Designing a minibinder for a cyanobacterial YqgF/RNase H-like domain-containing protein

The surface this binder covers combines short helical stretches of the target with loops rich in proline and arginine. The binder, 65 residues long, lays two helices across it. Every structure and binding effect described here comes from calculation, not from experiment.

Target sequence: MIKNKMILGFDPGREKCGIAVMGDGSQLYYHEVILSPDVPKIIESLCQQFTIETVVMGDQTTSKMWKQKLTEILPESLSIIQVNERYSTLEARDRYWQIYPPKGLTCLIPKGMRTPPRPIDDIVAIVLIERYLNQSSLISHQ

Starting binder: PPRNHSPAYEARVRRELAAFFAAQLPKQIAFLREQAGDDAEELIEIVEAEFPRLFPRTLREILAQ

Predicted starting complex, target first:
């Protein structure tokens, strides 16, 4: 059986982090908002469940500390790639409704006014993976 | 045929929509403060500019019913 190539997206934060795992064809296998102290255990568990080749994370201030922490717990063969995360929260705001289509009265609210009903750090992690994949697709077409 | 709305109906729709927009903007500001941390103020400025632009479009869509 051919194992799928898996990418872990990571949106670090002070109290909460977003984690996502995406496979070939942009298939979403896991996404959750995790309390920051629990992140090392969860990432180690995900690395046991999935064949993860790449971790994608943002490039903001908190990323430096978290990149160091992840390097300590991840296999050396695993690449940690940083992508631009500017405006990723607004992109994730809109992405949320593509994953969770609005129902009832929310359908009447214009797209730019819809506020997700929960934290979306996990959706930011998805957006970061998608940015990485778009960047890699452009490079591979050279 | 297109509906011809009375001025009283149009005034009521405008008032109700304005009240709805005024209620939604603080929700999104609070969400961005929780979600974006140190970047929140930049994103709030973007959303505060975005909301007034959405109002006339939304009003026009409702009145076209």
């Amino acid at each position: 059986m051919i194992k799928n190539k898996m990418i872990l997206g990571f949106d670090p934060g002070r109290e909460k982090c977003g984690i996502a795992v995406m496979g070939d064809g942009s298939q979403l296998y896991y996404h959750e908002v995790i309390l920051s102290p629990d992140v090392p255990k969860i990432i180690e568990s995900l690395c046991q469940q999935f064949t993860i080749e790449t971790v994608v994370m943002g490039d903001q201030t908190t990323s430096k500390m978290w990149k160091q922490k992840l390097t300590e717990i991840l296999p050396e063969s695993l690449s940690i790639i940083q992508v631009n995360e500017r405006y990723s929260t607004l992109e994730a705001r809109d992405r949320y409704w593509q994953i969770y289509p609005p129902k009832g009265l929310t359908c009447l609210i214009p797209k730019g006014m819809r506020t997700p009903p929960r934290p979306i750090d996990d959706i930011v992690a998805i957006v970061l993976i998608e940015r990485y994949l778009n960047q890699s697709s452009l490079i591979s077409h050279q | 045929p297109p509906r011809n709305h009375s001025p009283a109906y149009e005034a009521r729709v405008r008032r109700e929509l304005a009240a709805f927009f005024a209620a939604q903007l603080p929700k999104q500001i609070a969400f961005l403060r929780e979600q974006a941390g140190d970047d929140a103020e930049e994103l709030i400025e973007i959303v505060e500019a975005e909301f007034p632009r959405l109002f006339p479009r939304t009003l026009r869509e409702i009145l076209a019913q």

All substitutions are in the binder, and each variant is built on and compared with the best design so far.

What happens when p.Pro2Arg, in a loop, joins p.Gln24Leu and p.Lys27Glu in the first helix? Result: predicted binding is much weaker. Gln24 lay against target Met113, Lys27 grazed target Thr115, and Pro2 had no lasting contact. The variant cannot be placed reliably on the target, so the cause is unclear.

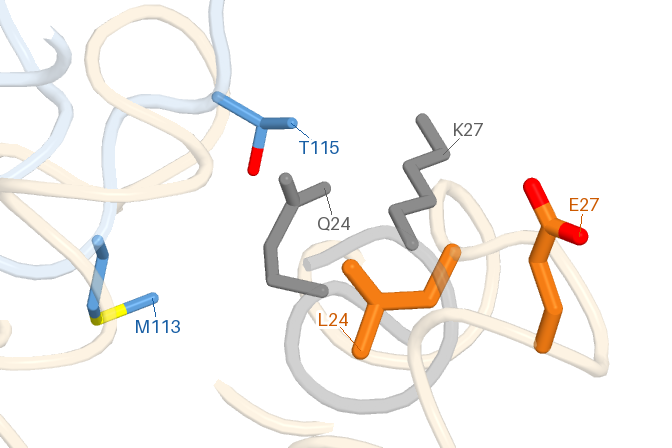
Substitutions p.Gln24Leu and p.Lys27Glu are overlaid on the earlier pose near Met113 and Thr115, with old side chains gray, new ones orange and target residues blue. Here and below, any dashes link polar atoms that lie close in one sampled model; some don't hold up in repeat predictions, and the text doesn't count them.

What about p.Gln24Leu with p.Leu43Glu and p.Leu54Asn in the second helix? Result: predicted binding is stronger, and all three are carried forward. Leu24 adds target Ile109 to its Met113 contact. Glu43 keeps leucine's packing against target Tyr87, Thr89 and Leu90 and adds hydrogen bonds to the backbone of the latter two, plausibly because a carboxylate suits the exposed amides at a helix's start. Asn54 trades target Gly112 for Pro110 while keeping Met113. No single substitution can be credited.

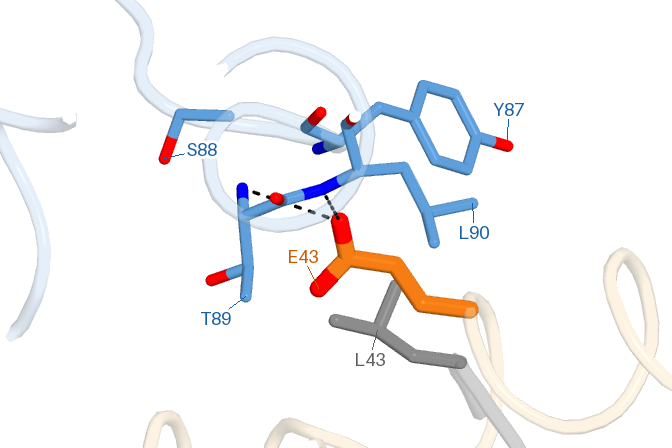
Substitution p.Leu43Glu is shown with target Tyr87, Ser88, Thr89 and Leu90.

How does a variant with p.Lys27Leu, p.Glu42Gln and p.Glu50Phe fare? Result: much weaker binding is predicted. Glu42 formed a salt bridge with target Arg86 and a hydrogen bond with Tyr87, while Glu50 and Lys27 brushed target Arg93 and Thr115, respectively. No dependable pose emerges; removing acids that face arginines may contribute.

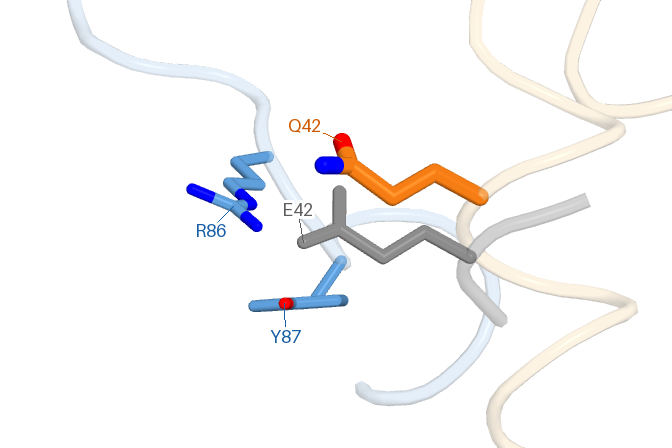
Substitution p.Glu42Gln is shown with target Arg86 and Tyr87.

What follows from p.Phe20Leu, p.Pro26Ala and p.Thr58Ile? Result: binding is predicted to be stronger, and this becomes the best design so far. The contacts do not explain it: Leu20 gives up phenylalanine's contact with target Ile109, position 26 stays off the interface, and position 58 still only skims target Pro110. Replacing proline may steady the first helix, but that change is never tested alone.

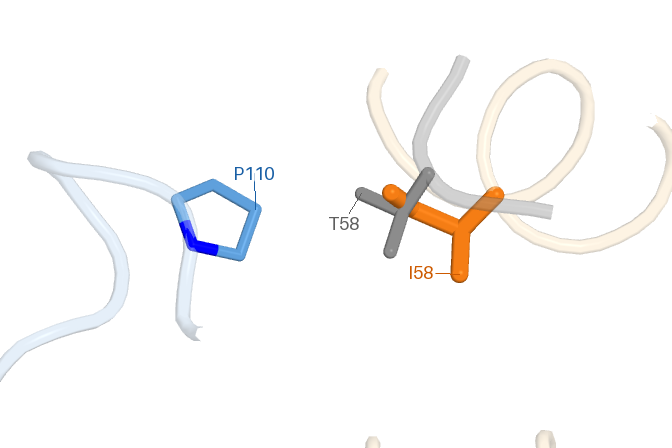
Substitution p.Thr58Ile is shown with target Pro110.

What do p.Gln28Tyr, p.Gln35Gly and p.Glu50Gln do? Result: predicted binding becomes far weaker. Gln28 hydrogen-bonded to target Arg93, Thr115 and the Gly112 backbone, Gln35 to the target Ile120 backbone, and Glu50 paired with Arg93. The variant has no trustworthy pose, perhaps because so much of this polar network changes at once.

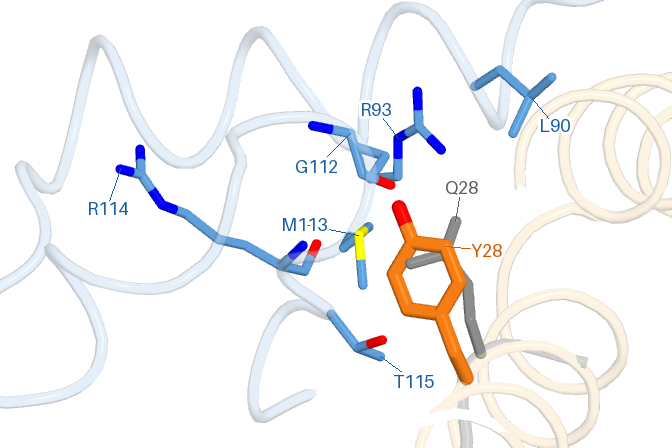
Substitution p.Gln28Tyr is overlaid on the earlier pose among target Arg93, Gly112, Met113 and Thr115.

And p.Leu24Val, p.Glu42Trp and p.Val47Leu together? Result: the prediction is for much weaker binding. Position 24 shifts from target Ile109 to Met113. Tryptophan cannot replace the salt bridge to target Arg86 and hardly meets the surface. Leu47 loses valine's contact with target Leu90 and merely grazes Arg93, so extra bulk brings no extra packing.

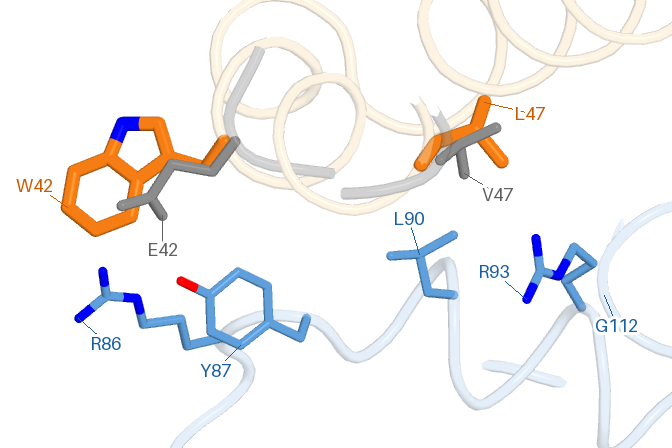
Substitutions p.Glu42Trp and p.Val47Leu are shown with target Arg86, Tyr87, Leu90 and Arg93.

Where do p.Phe31Ile, p.Gln35Met and p.Ile46Phe lead? Result: predicted binding is far weaker. The Phe31 ring rested on target Thr115, Pro116 and Ile120, whereas the shorter isoleucine just brushes the first two. Met35 still packs but loses the hydrogen bond to the Ile120 backbone. Phe46 keeps target Leu90 and loses Tyr87.

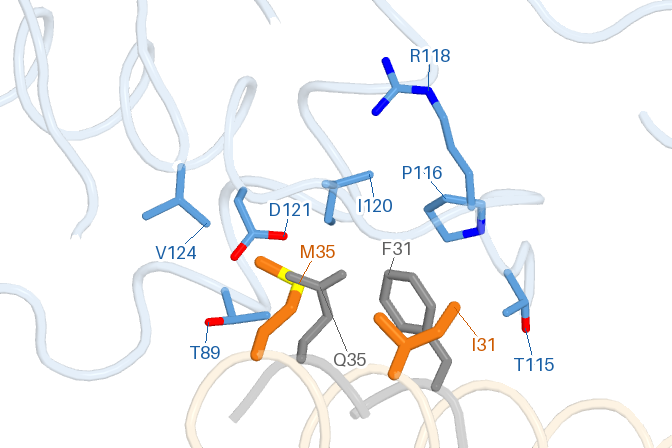
Substitutions p.Gln35Met and p.Phe31Ile are shown with target Thr89, Thr115, Pro116 and Ile120.

What comes of p.Leu24Phe, p.Lys27Ile and p.Glu50Asp? Result: predicted binding is essentially unchanged, and the variant is not kept. Phe24 covers target Met113 as well as Ile109, and Ile27 meets target Thr115 as lysine did. The shorter Asp50 loses the salt bridge to target Arg93. Either that bridge matters little or the other changes offset its loss.

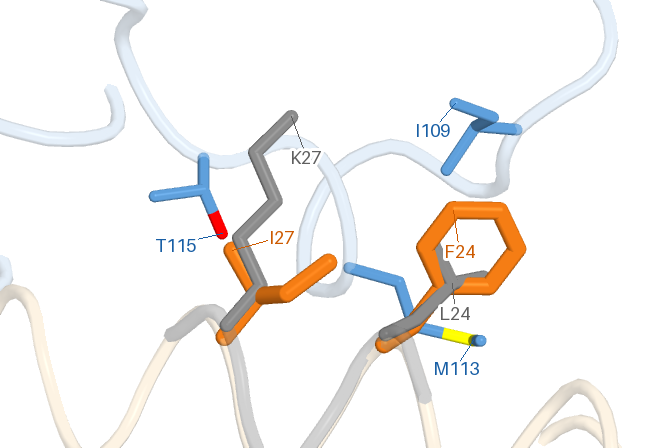
Substitutions p.Leu24Phe and p.Lys27Ile are shown with target Ile109, Met113 and Thr115.

How about p.Phe31Glu, p.Phe51Asp and p.Asn54Tyr? Result: binding is expected to be much weaker. Phe31 covered the patch around target Pro116, Phe51 touched target Met113, and Asn54 touched Met113 and Pro110. No convincing pose is found. Charges probably make poor replacements for rings on these largely nonpolar surfaces.

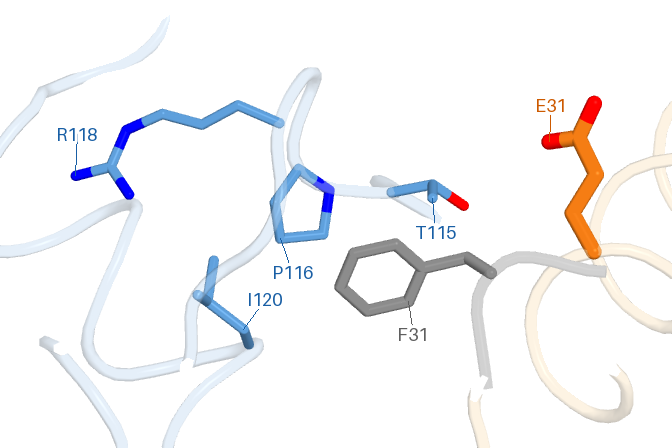
Substitution p.Phe31Glu is overlaid on the earlier pose near target Thr115, Pro116 and Ile120.

What is the effect of p.Phe21Ser, p.Phe31Trp and p.Ile46Leu? Result: predicted binding is weaker. Trp31 keeps phenylalanine's partners and adds target Thr89 and Arg93, while Leu46 retains target Tyr87 and Leu90. The small Ser21, however, nearly loses target Met113. That may outweigh the wider coverage, or tryptophan may itself fit less well.

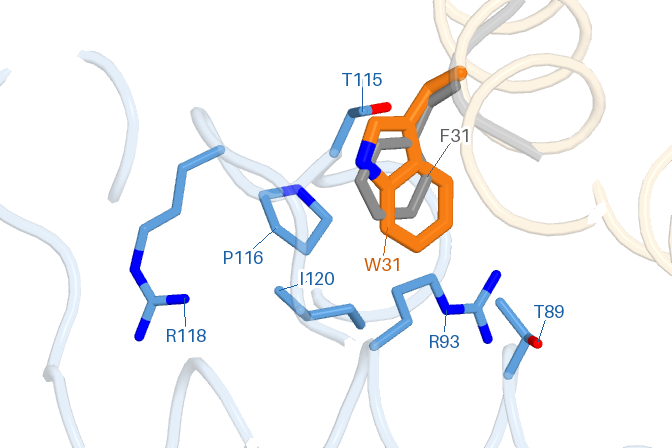
Substitution p.Phe31Trp is shown with target Thr89, Arg93, Thr115, Pro116 and Ile120.

What if the substitutions are p.Leu24Lys, p.Leu32Arg and p.Asp39Val? Result: far weaker binding is predicted. In the first helix, Leu24 sat against target Ile109 and Leu32 against target Thr89 and Leu90; in the second, Asp39 skimmed target Gln60. The variant's placement is uncertain, but positive charges likely suit neither these nonpolar contacts nor the arginine-rich surroundings.

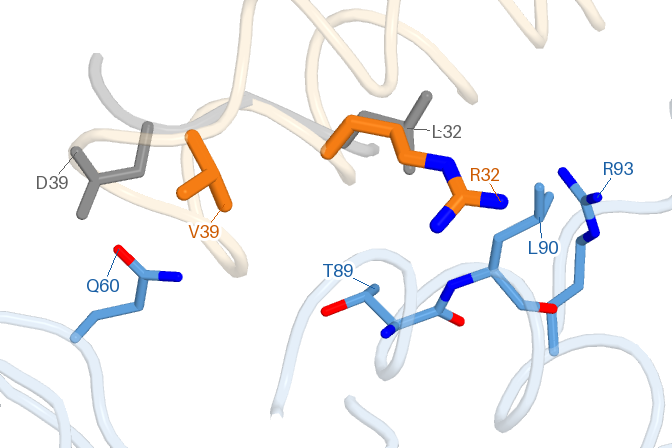
Substitutions p.Leu32Arg and p.Asp39Val are shown with target Gln60, Thr89, Leu90 and Arg93.

How do p.Phe21Ala, p.Lys27His and p.Leu32Met compare? Result: predicted binding turns out much weaker. The original side chains touched target Met113, Thr115 and the Thr89–Leu90 pair, respectively. Without a reliable pose the new contacts are unknown, though losing the Phe21 ring could cost both target contact and the binder's own packing.

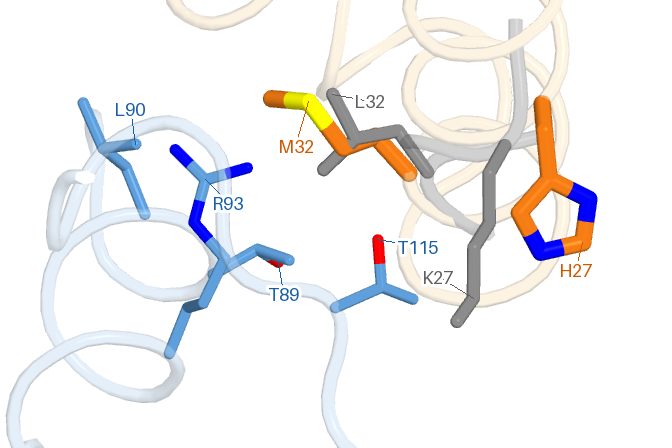
Substitutions p.Leu32Met and p.Lys27His are shown with target Thr89, Leu90 and Thr115.

What happens with p.Gln28His, p.Phe31Ile and p.Asp39Asn? Result: binding is predicted to be far weaker. His28 bonds to target Thr115 and the Arg114 backbone but loses Arg93 and Gly112. Ile31 scarcely reaches Thr115, and binder Gln35 loses its packing. Asn39 gains contacts with target Arg86 and the Glu85 backbone, apparently too little to compensate.

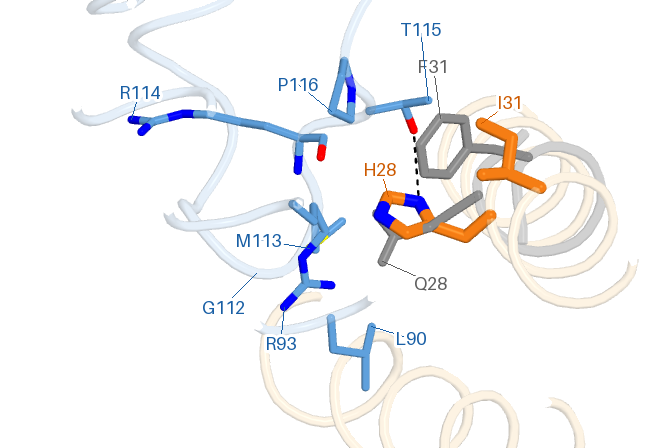
Substitutions p.Gln28His and p.Phe31Ile are shown with target Arg93, Gly112, Arg114, Thr115 and Pro116.

What do p.Phe21Leu, p.Gln28Asn and p.Glu43Met bring? Result: the prediction is weaker binding. Leu21 still meets target Met113. Asn28 keeps target Arg93 and Thr115, switching its backbone partner from Gly112 to Arg114. Met43 packs as glutamate did but loses the hydrogen bonds to the target Thr89 and Leu90 backbone, which supports a role for the carboxylate without isolating it.

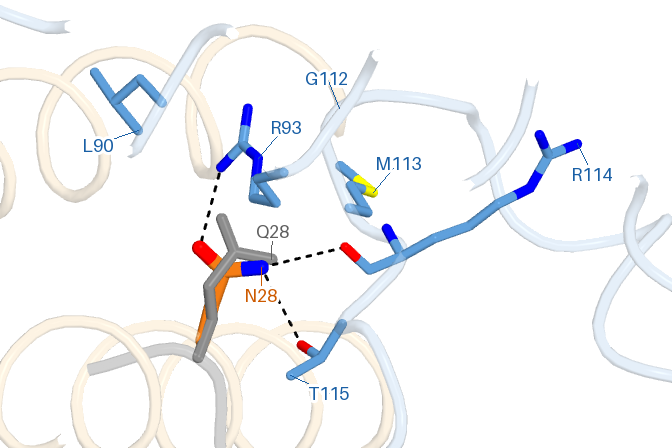
Substitution p.Gln28Asn is shown with target Arg93, Gly112, Arg114 and Thr115.

What about p.Leu32Glu, p.Gln35Leu and p.Asp39His? Result: predicted binding is much weaker. Glu32 only grazes target Thr89 and Leu90, where leucine fitted closely. Leu35 reaches target Asp121 and Val124 but cannot form glutamine's hydrogen bond to Ile120. His39 settles against target Gln60. Binder Gln28 and Glu43 also lose hydrogen bonds, suggesting a wider disturbance.

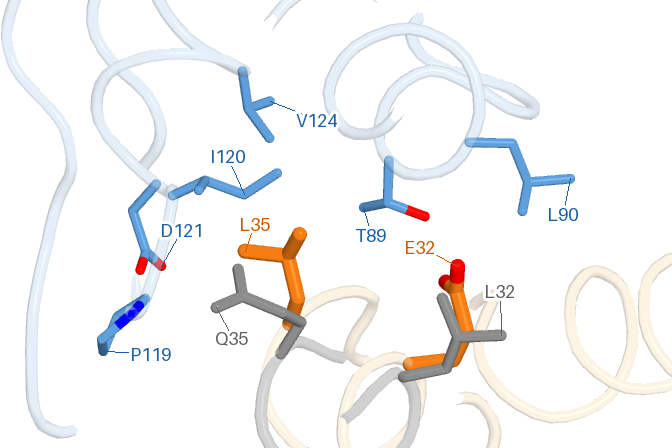
Substitutions p.Gln35Leu and p.Leu32Glu are shown with target Thr89, Leu90, Ile120 and Val124.

And if p.Gln35Leu comes with p.Leu32Tyr and p.Asp39Trp? Result: weaker binding is predicted. Tyr32 preserves the packing against target Thr89 and Leu90, and Trp39 leans on target Arg86. Leu35 makes only glancing contacts, again without the Ile120 hydrogen bond. The milder decline may reflect a ring suiting position 32 better than a charge.

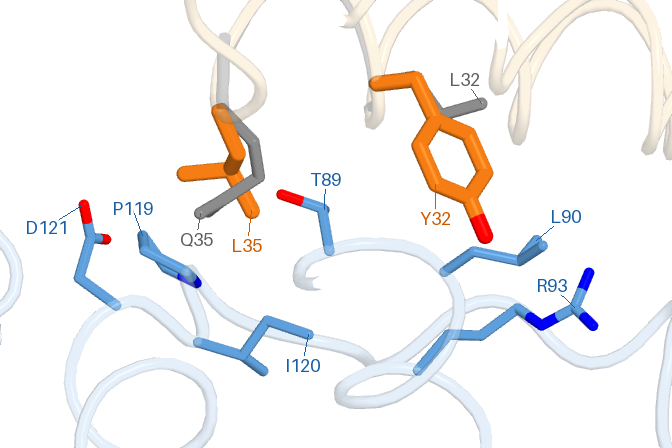
Substitutions p.Gln35Leu and p.Leu32Tyr are shown with target Thr89, Leu90 and Ile120.

The best design overall carries p.Phe20Leu, p.Gln24Leu, p.Pro26Ala, p.Leu43Glu, p.Leu54Asn and p.Thr58Ile. Its predicted binding is much stronger than the starting binder's, and its interface is modelled with confidence.

Final binder: PPRNHSPAYEARVRRELAALFAALLAKQIAFLREQAGDDAEEEIEIVEAEFPRNFPRILREILAQ

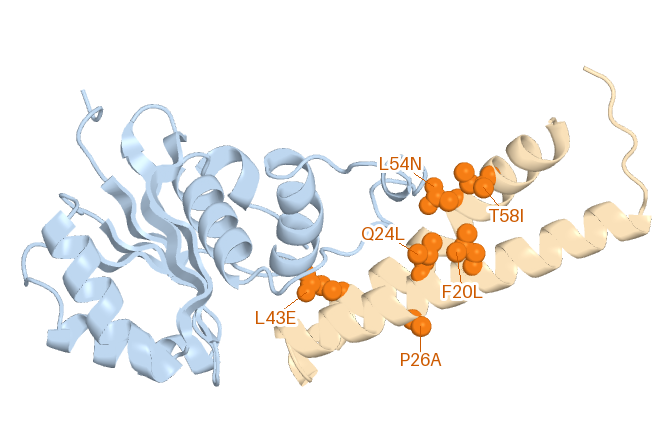
The whole final complex shows the target in pale blue and the binder in pale orange, with side chains that differ from the start as orange spheres.

What, then, does this target want? Since substitutions came in groups, each preference is an inference. The predictions favor nonpolar side chains over its nonpolar patches: binder Phe21 and Phe51 on target Met113, leucine or phenylalanine at 24 on Ile109, Phe31 over Pro116 and Ile120, and Leu32, Ile46 and Val47 around Leu90.

They also favor well-placed polar groups: binder Gln28 linking target Arg93, Thr115 and Gly112, Gln35 reaching the Ile120 backbone, Glu42 pairing with Arg86, and Glu43 accepting backbone hydrogen bonds from Thr89 and Leu90. Binder positions 27 and 50 appear more flexible. The predictions argue against shrinking the rings at 21 and 31, putting charges at 24, 31, 32 or 51, and trading those polar anchors for hydrophobic bulk.